Substitutions in an antibody Fv modelled against a GntR family regulator

Target, a GntR family transcriptional regulator from Actinomycetes (possibly one domain of it): MIDYRIDRGSGVPAYVQIIEQTERALRMGTLRVGDKLPTAREVVAATAINPNTVLRAYRDLEQAGLVELRRGLGTFVTRSLARPGSEDDSPLRQEVTGWVARARTAGLERADVLALVTAVLDAHDNEQDSGIPGDRDRKKEEDA

Starting Fv: VH: EVQLVESGGGLVQPGGSLRLSCAASGFTLSNYQIHWVRQAPGKGLEWVGLIIPRDGDTIYDPKFQDRATISADNSKNTAYLQMNSLRAEDTAVYYCARERSNRFDYWGQGTLVTVSS VL: DIQMTQSPSSLSASVGDRVTITCRASRDIYDELNWYQQKPGKAPKVLIYYADKLEEGVPSRFSGSGSGTDYTLTISSLQPEDFATYYCLQTNDIPLTFGQGTKVEIK

Here is the predicted structure of the unmutated complex.
């Protein structure tokens, strides 16, 4: 069962954090079709957020077609976001695991790692879109 | 007409117990959270806990969790608050309230619980 | 627990006055803030929810504003029926917590 964690210092609304954590679990394959989400009470016990915040997040996930409320039974996953290479990610996860280990040894902190990956993604996406880098892409690469 | 009516208040000795009722009419209880809120004489409002009557899940202020039990009987369209090990500081008017979109849109008239020897 | 601090604890005002009441949360509550009015011997009545949304049937002289940790209830032109005690309530975190109340009295 997914274990939600709320960062109250992040500036991100709690219901958005629940949605983002659910989507991440769906992409990584740790949350699969047929899995049950924790009840609002269980999330409140872990996080102390209002149960209506949990229920709002679950309604938004249902509207996105990712989960379904089955009254009396709970909320269940109905669609995966996992891609063939992203579940367990045997080859790609092994590569990233090794790379992260080397990055940490080289002195990169979490923020450095995230900034680097984002910059590479942005550069790759700009090549796919136009073939000519724009000012927007330079600004994205500067943000670390 | 949406209405909530509390009952079951009265005089209780310290260490005693009381069961309060919250009878709902004009709406189906199992479609709404019901909250219990209390107010000591001349004091402010204090949240006690809630129930989601459809599945019976309950959530309490931790300071009441060992002495309070909220329940519901959907067939009677009624919620309950059981308070045990009552103390003088539990003397208050107890309200039940219907929650809609993170606010209490309807309240009962309240029932007074007096804890005195 | 999120602590809610109201200011002032009481105030005296005349009919027609503009009245403001503030509520400060001990941490960000993301606009999950209600305002309630209570008259002696009566149950509270919701005026404002989600910081700035007026409950149906509540006169437009009542308004809410604020964000983050600081919220305000405003009565633009005080009426005789507005002499009451006002409470804020945060609904972001369990336990739900009220401010201590603000008594608005006739001058």
């Amino acid at each position: 069962m997914i274990d939600y964690r709320i960062d109250r210092g992040s500036g991100v609304p709690a219901y958005v954090q629940i949605i983002e954590q659910t989507e991440r679990a769906l992409r990584m394959g740790t949350l699969r079709v047929g899995d049950k989400l924790p009840t609002a009470r269980e999330v409140v016990a872990a996080t102390a957020i209002n149960p209506n915040t949990v229920l709002r997040a679950y309604r938004d996930l249902e509207q996105a077609g990712l989960v379904e409320l089955r009254r009396g039974l709970g909320t269940f996953v109905t669609r995966s976001l996992a891609r063939p290479g992203s579940e367990d990610d045997s080859p790609l996860r092994q590569e990233v695991t090794g790379w992260v280990a080397r990055a940490r040894t080289a002195g990169l902190e979490r923020a450095d790692v995230l900034a680097l990956v984002t910059a590479v993604l942005d550069a790759h996406d700009n090549e796919q879109d136009s073939g000519i880098p724009g000012d927007r892409d330079r600004k994205k690469e500067e943000d670390a | 007409e949406v209405q909530l009516v509390e009952s079951g208040g009265g005089l209780v000795q310290p260490g005693g117990s009381l069961r309060l009722s919250c009878a709902a009419s004009g709406f189906t209880l199992s479609n709404y959270q019901i909250h219990w809120v209390r107010q000591a004489p001349g004091k402010g409002l204090e949240w006690v806990g809630l129930i989601i009557p459809r599945d019976g899940d309950t959530i309490y202020d931790p300071k009441f969790q060992d002495r309070a039990t909220i329940s519901a009987d959907n067939s009677k369209n009624t919620a309950y608050l059981q308070m045990n090990s009552l103390r003088a500081e539990d003397t208050a008017v107890y309200y039940c309230a219907r929650e809609r979109s993170n606010r209490f849109d309807y309240w009962g008239q309240g029932t007074l619980v007096t804890v005195s020897s | 627990d999120i602590q809610m601090t109201q200011s002032p604890s009481s105030l005296s005002a005349s009919v027609g006055d503009r009245v403001t009441i503030t509520c400060r949360a001990s941490r960000d509550i993301y606009d999950e803030l209600n305002w309630y009015q209570q008259k002696p011997g009566k149950a509270p009545k919701v005026l404002i929810y989600y910081a700035d949304k007026l409950e149906e049937g509540v006169p437009s002289r009542f308004s809410g504003s604020g964000s983050g940790t600081d919220y305000t209830l405003t009565i633009s032109s005080l009426q005789p029926e507005d002499f009451a005690t006002y409470y804020c309530l945060q609904t972001n975190d369990i336990p739900l917590t009220f401010g201590q109340g603000t008594k608005v009295e006739i001058k």

The site combined an N-terminal stretch of the target, around Arg8 and Gly11, with two helices and the loop joining them, from about Arg41 to Asn52. All structures and outcomes here were computed, so any statement about binding is a prediction with no measured affinity behind it. Binder residues are marked HC (heavy chain) or LC (light chain), and unmarked residues belong to the target. Numbering runs sequentially along each chain and follows no antibody scheme.

In the starting model, CDR-L3 lay along the connecting loop, with backbone hydrogen bonds from LC Thr91 and LC Asn92 to Asn50 and from LC Ile94 to Ala48. LC Asp93 formed a salt bridge with Arg8, which CDR-L1 also touched. HC Gln33, HC Glu99 and HC Asn102 hydrogen-bonded to Asn52, while CDR-H2 covered Arg41, Val44 and Pro51. Each mutant was made from, and compared with, the parent sequence, meaning the best design up to that point.

Mutant 1. HC D57H + LC D93E was strongly disfavored by the calculation. In the parent sequence, HC Asp57 of CDR-H2 rested against Arg41, and LC Asp93 paired with Arg8. The mutant could not be placed reliably on the target, so its contacts were unknown. Histidine removed a negative charge beside an arginine, and glutamate kept its charge but carried it one carbon farther out. Either change could have upset the fit.

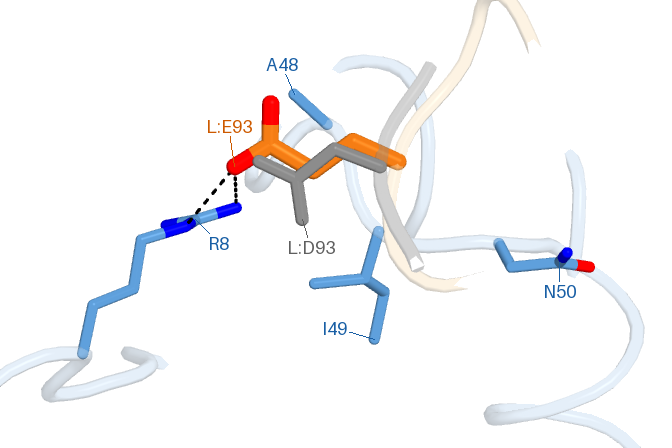
LC D93E near Arg8, Ala48, Ile49 and Asn50, with the old side chain in gray, the new one in orange and target residues in blue. Throughout, dashed lines are the polar contacts of just the one model drawn; a bond that most other predictions lack is treated as absent in the text.

Mutant 2. LC N92Y ranked lower than the parent sequence. Like the asparagine, the tyrosine kept the main-chain hydrogen bond to Asn50, and its ring also reached Ala14. LC Tyr30 gained a hydrogen bond to the backbone of Gly11. These added contacts did not explain the drop, although a rigid aromatic ring may have been an awkward shape for this part of CDR-L3.

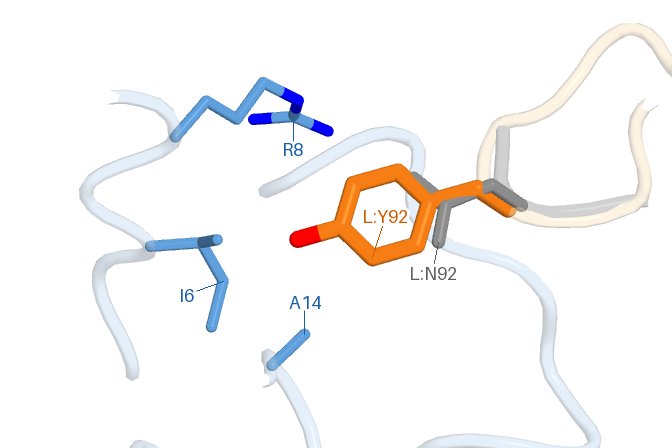
LC N92Y with target residues Ile6, Arg8 and Ala14.

Mutant 3. HC E99H + LC L96T ranked far lower. HC Glu99 in CDR-H3 had hydrogen-bonded to Asn52, whereas LC Leu96 in CDR-L3 had only grazed Asn50. No dependable model of the complex emerged. A carboxylate is a good acceptor for an asparagine amide, so its loss was a plausible cause, but the smaller, more polar threonine could also have contributed.

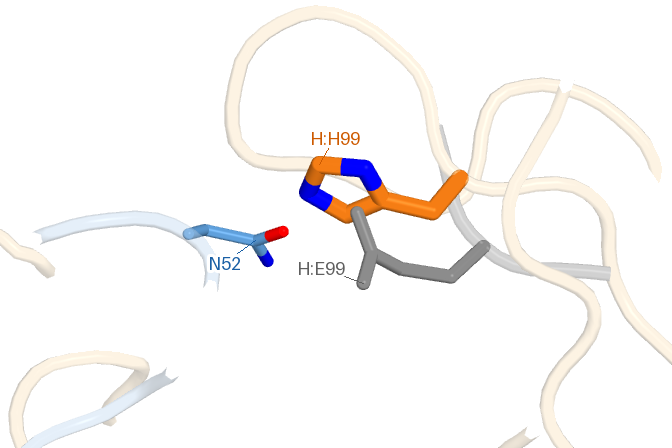
HC E99H beside target residue Asn52.

Mutant 4. The calculation heavily disfavored HC L50F + HC D57N. Both positions lay in CDR-H2, where HC Leu50 had made marginal contact with Pro51 and HC Asp57 had leaned on Arg41. The mutant's placement was too uncertain to interpret. Phenylalanine may have crowded the space by Pro51, and asparagine, like the earlier histidine, removed the charge next to Arg41. Their effects could not be separated.

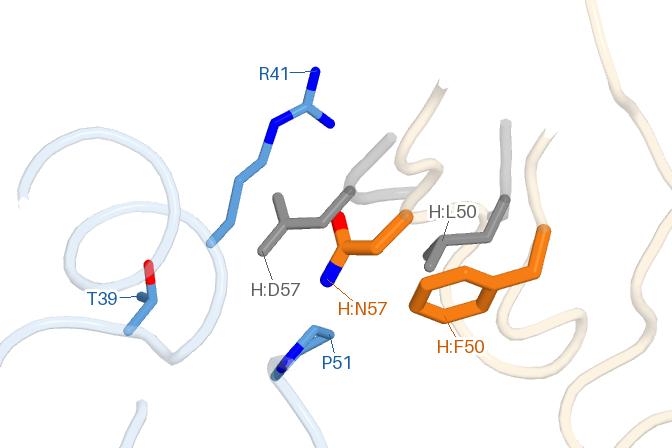
HC L50F + HC D57N with target residues Thr39, Arg41 and Pro51.

Mutant 5. HC E99R, made on its own, ranked far below the parent sequence. The glutamate that had hydrogen-bonded to Asn52 became a longer, positively charged hydrogen-bond donor, and the model no longer settled on a credible binding mode. This single substitution showed that the position was sensitive. Together with the histidine in mutant 3, it suggested a need for an acidic acceptor facing the target's asparagine.

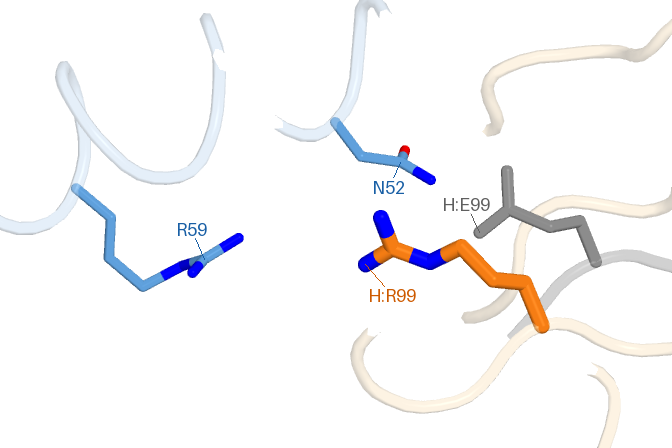
HC E99R with target residues Asn52 and Arg59.

Mutant 6. LC I94L + LC L96F was disfavored by a wide margin. LC Ile94 had nestled against Val44 and Pro51 while its backbone bonded to that of Ala48, and LC Leu96 had lain at the edge of Asn50. The mutant yielded no trustworthy arrangement. Leucine matches isoleucine in size but lacks the beta branch that helps hold a backbone extended. That difference, or the bulk of phenylalanine, may have disturbed CDR-L3.

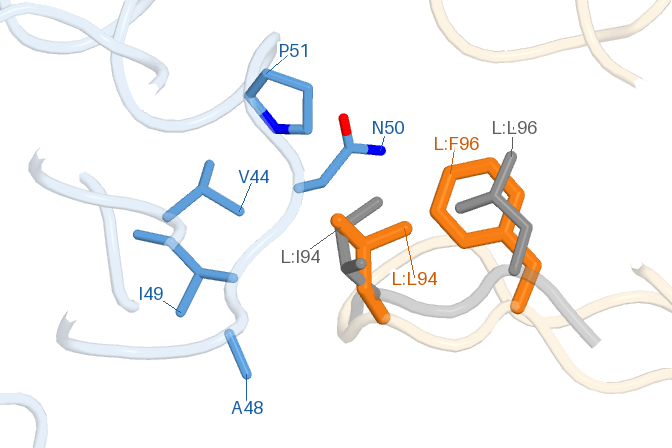
LC I94L + LC L96F with target residues Val44, Ala48, Ile49, Asn50 and Pro51.

Mutant 7. LC Y30L was favored by the calculation and became the parent sequence. The tyrosine in CDR-L1 had touched Gly11 and hydrogen-bonded to the backbone of Arg8. Leucine gave up that bond and instead fitted against Arg8, Gly11 and Ala14. LC Asp28 came into contact with Arg8 and HC Glu99 settled against Asn52, while HC Gln33 lost its bond to Asn52 and HC Ile59 its contact with Arg41. Glycine, alanine and the stem of an arginine offer a largely nonpolar surface, which a compact aliphatic side chain apparently suited better than a phenol.

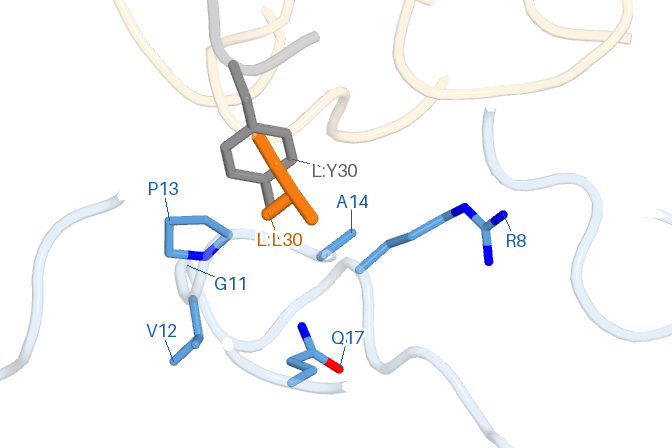
LC Y30L with target residues Arg8, Gly11, Val12, Pro13, Ala14 and Gln17.

Mutant 8. HC R54K + LC D93Y ranked much lower than the new parent sequence. HC Arg54 in CDR-H2 had sat close to the like-charged Arg71, and LC Asp93 had formed the salt bridge with Arg8. The calculation could not position this mutant with any certainty. Lysine preserved the positive charge, whereas tyrosine could not form a salt bridge. The LC substitution was therefore the likelier cause, though it was not tested alone.

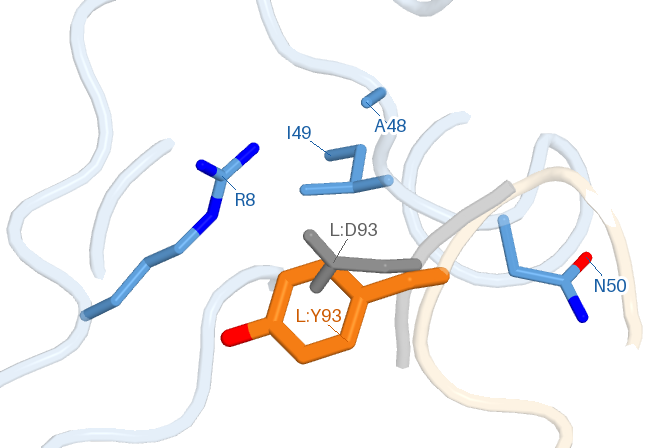
LC D93Y with target residues Arg8, Ala48, Ile49 and Asn50.

Mutant 9. HC N102Q + LC N92L ranked higher, and both substitutions were carried forward. In CDR-H3, the longer glutamine retained the asparagine's hydrogen bonds to Asn52 and Thr53 and also reached Asn50. LC Leu92 kept the main-chain bond to Asn50 and added side-chain contact with Arg8 and Ile49. Elsewhere, HC Ile52 met Leu55 and LC Tyr50 hydrogen-bonded to Arg56. An amide among polar residues and a leucine beside nonpolar groups both made chemical sense, but neither could be credited individually.

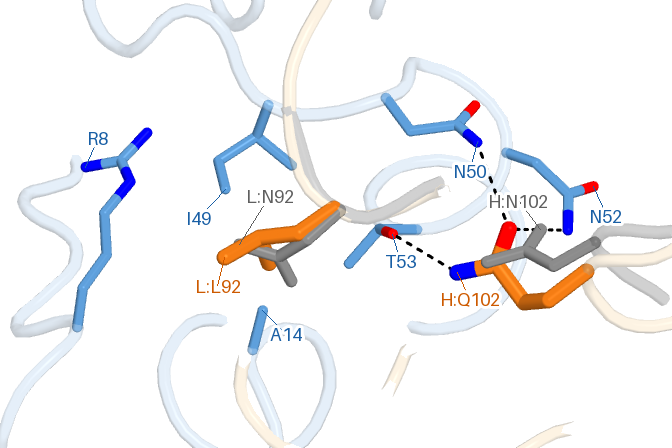
HC N102Q + LC N92L with target residues Arg8, Ala14, Ile49, Asn50, Asn52 and Thr53.

Mutant 10. LC I94Y was sharply disfavored. In the parent sequence, the isoleucine was tucked against Val44, Asn50 and Pro51, with its backbone bonded to Ala48. The tyrosine mutant gave no reliable complex. As the only substitution, it accounted for the result, probably because the ring was too large to let CDR-L3 lie close along the target loop.

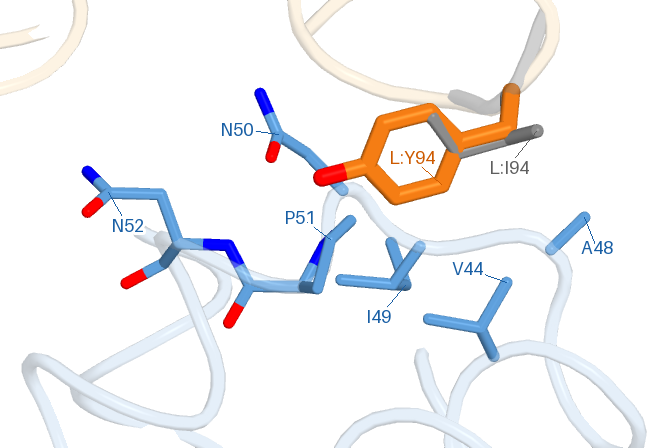
LC I94Y laid onto the earlier design's pose, with target residues Val44, Ala48, Ile49, Asn50, Pro51 and Asn52.

Mutant 11. LC L30R + LC D93N fell far down the ranking. LC Arg30 touched Gly11 and hydrogen-bonded to its backbone, but lacked the leucine's contacts with Arg8 and Ala14. LC Asn93 lay against Ala48 and made a neutral hydrogen bond to Arg8 in place of the salt bridge. HC Glu99 lost its close contact with Asn52, and HC Gln102 its bonds to Asn52 and Thr53. Together the substitutions added a positive charge and removed a negative one near Arg8, which likely made that region less welcoming to the target.

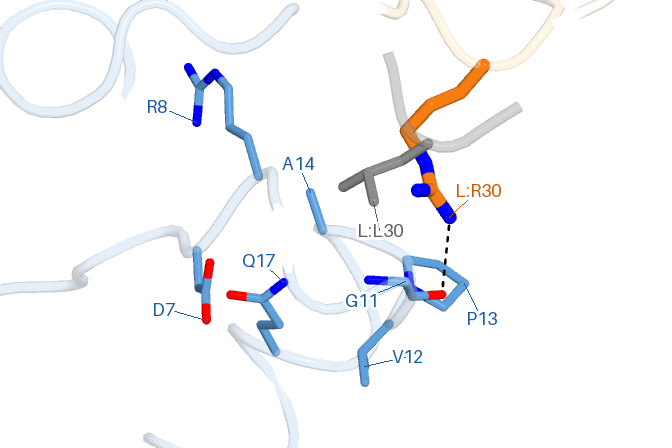
LC L30R with target residues Asp7, Arg8, Gly11, Val12, Pro13, Ala14 and Gln17.

Mutant 12. The calculation favored HC R54N + LC I94V, which became the parent sequence. HC Arg54 had only brushed Arg71, and the asparagine made no persistent target contact. LC Val94 kept the backbone bond to Ala48 and rested on that residue, giving up the isoleucine's contacts with Val44, Asn50 and Pro51. HC Gln33 gained hydrogen bonds to Asn50 and the backbone of Asn52. HC Ile52 exchanged Leu55 for Ala40, and HC Gln102 lost its hold on Asn52. Relief of charge repulsion may have helped, as may a smaller side chain that kept the beta branch, but the two were not separated.

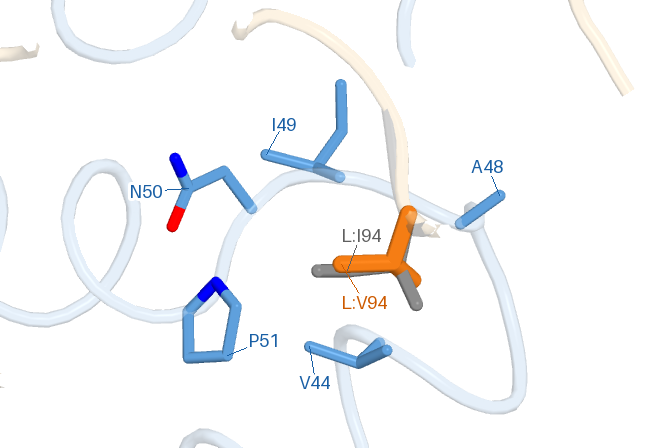
LC I94V with target residues Val44, Ala48, Ile49, Asn50 and Pro51.

Mutant 13. HC N31S + LC L92Y ranked lower. Neither asparagine nor serine at HC position 31, in CDR-H1, engaged the target consistently. LC Tyr92 kept the leucine's contact with Arg8 and backbone bond to Asn50, and extended to Ala14. HC Asp57 gained a salt bridge with Arg41 and HC Gln102 touched Asn52 again, but HC Gln33 lost its interactions with Asn50, Pro51 and Asn52. Given mutant 2, the tyrosine was the likelier cause, perhaps by shifting how the Fv sat.

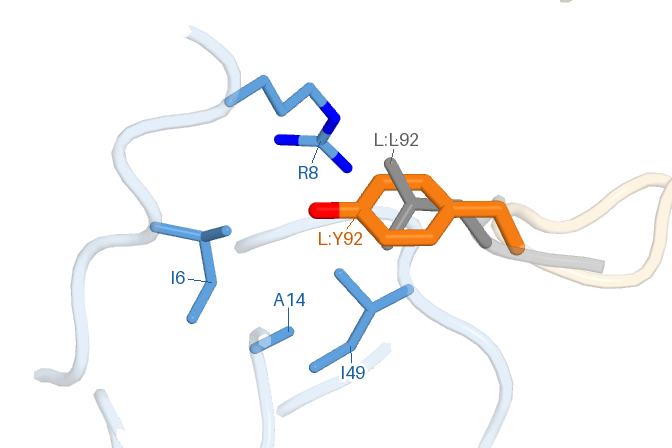
LC L92Y with target residues Ile6, Arg8, Ala14 and Ile49.

Mutant 14. LC D28Y + LC L92W was strongly disfavored. In CDR-L1, LC Asp28 had lain against Arg8, whereas the tyrosine touched Gly11 instead. LC Trp92 retained the Arg8 contact and Asn50 backbone bond and reached Ala14. HC Gln33 again let go of Asn50, Pro51 and Asn52. New hydrogen bonds from HC Asn54 to Arg71 and HC Gln102 to Asn50, and a salt bridge from HC Asp57 to Arg41, did not compensate. The result fitted a poor tolerance for rings at LC position 92, although the lost charge near Arg8 may also have mattered.

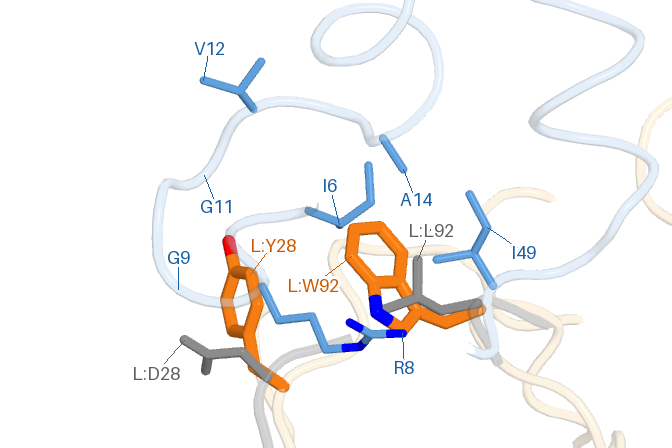
LC D28Y + LC L92W with target residues Ile6, Arg8, Gly9, Gly11, Val12, Ala14 and Ile49.

Mutant 15. LC Y49K + LC T91L ranked about level with the parent sequence and was not carried forward. The framework residue LC Tyr49 had made no lasting target contact, while the lysine formed a salt bridge with Glu142 in the target's charged C-terminal tail. LC Leu91 bonded to Asn50 through its backbone just as threonine had, consistent with the side chain mattering little there. The new salt bridge brought no net gain, possibly because such tails tend to be mobile.

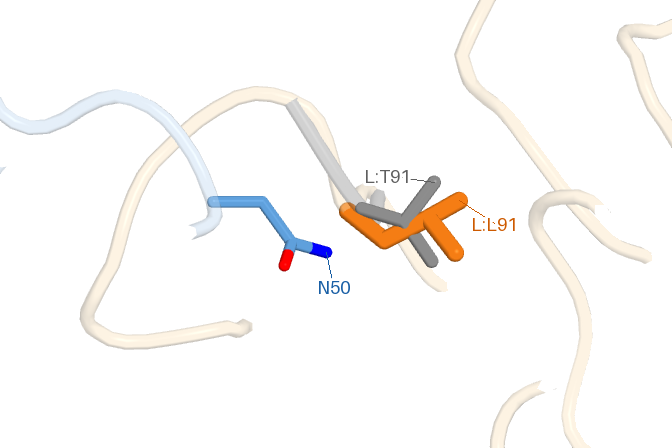
LC T91L beside target residue Asn50.

The best design overall was mutant 12, which carried HC R54N + HC N102Q + LC Y30L + LC N92L + LC I94V. It ranked far higher than the starting Fv, and its interface was predicted with confidence.

Final Fv: VH: EVQLVESGGGLVQPGGSLRLSCAASGFTLSNYQIHWVRQAPGKGLEWVGLIIPNDGDTIYDPKFQDRATISADNSKNTAYLQMNSLRAEDTAVYYCARERSQRFDYWGQGTLVTVSS VL: DIQMTQSPSSLSASVGDRVTITCRASRDILDELNWYQQKPGKAPKVLIYYADKLEEGVPSRFSGSGSGTDYTLTISSLQPEDFATYYCLQTLDVPLTFGQGTKVEIK

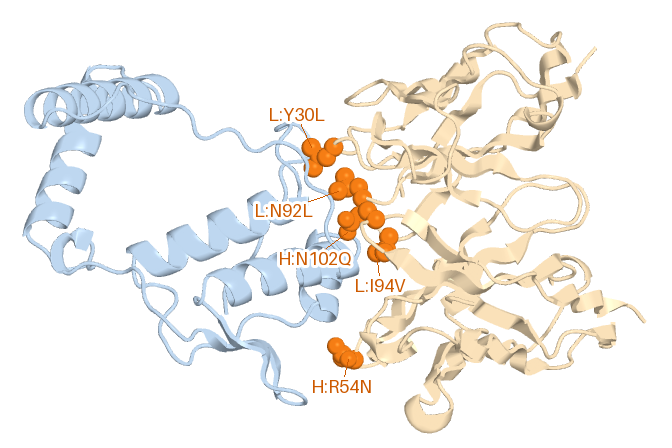
The whole final complex, with the target in pale blue, the binder in pale orange and side chains that differ from the start as orange spheres.

The predictions favored a binder whose CDR-L3 ran close along the target's Ala48 to Asn50 loop, held by backbone hydrogen bonds from LC positions 91, 92 and 94. The preferred side chains were modest and aliphatic: leucine at LC position 92 and a beta-branched valine or isoleucine at LC position 94. Around Arg8, they favored LC Leu30 over the Gly11 and Ala14 surface, the clearest single-substitution gain, together with the acidic LC Asp93 and LC Asp28.

On the HC side, the favored design offered polar partners to Asn50 and Asn52, chiefly HC Gln33 and HC Glu99. HC Gln102 and the neutral HC Asn54 each arrived in a favored pair but made no steady target contact in the final model. HC Leu50, HC Ile52 and HC Ile59 supplied nonpolar cover for Ala40, Arg41, Val44 and Pro51, with HC Asp57 beside Arg41.

The calculation disfavored aromatic rings at LC positions 92 and 94 and arginine at HC position 99. Every mutant that replaced HC Asp57 or LC Asp93 also ranked far lower, though each carried a second substitution. Extra contacts alone did not raise the predicted ranking; the favored designs combined compact side chains with preserved backbone pairing and acidic groups near the target's arginines.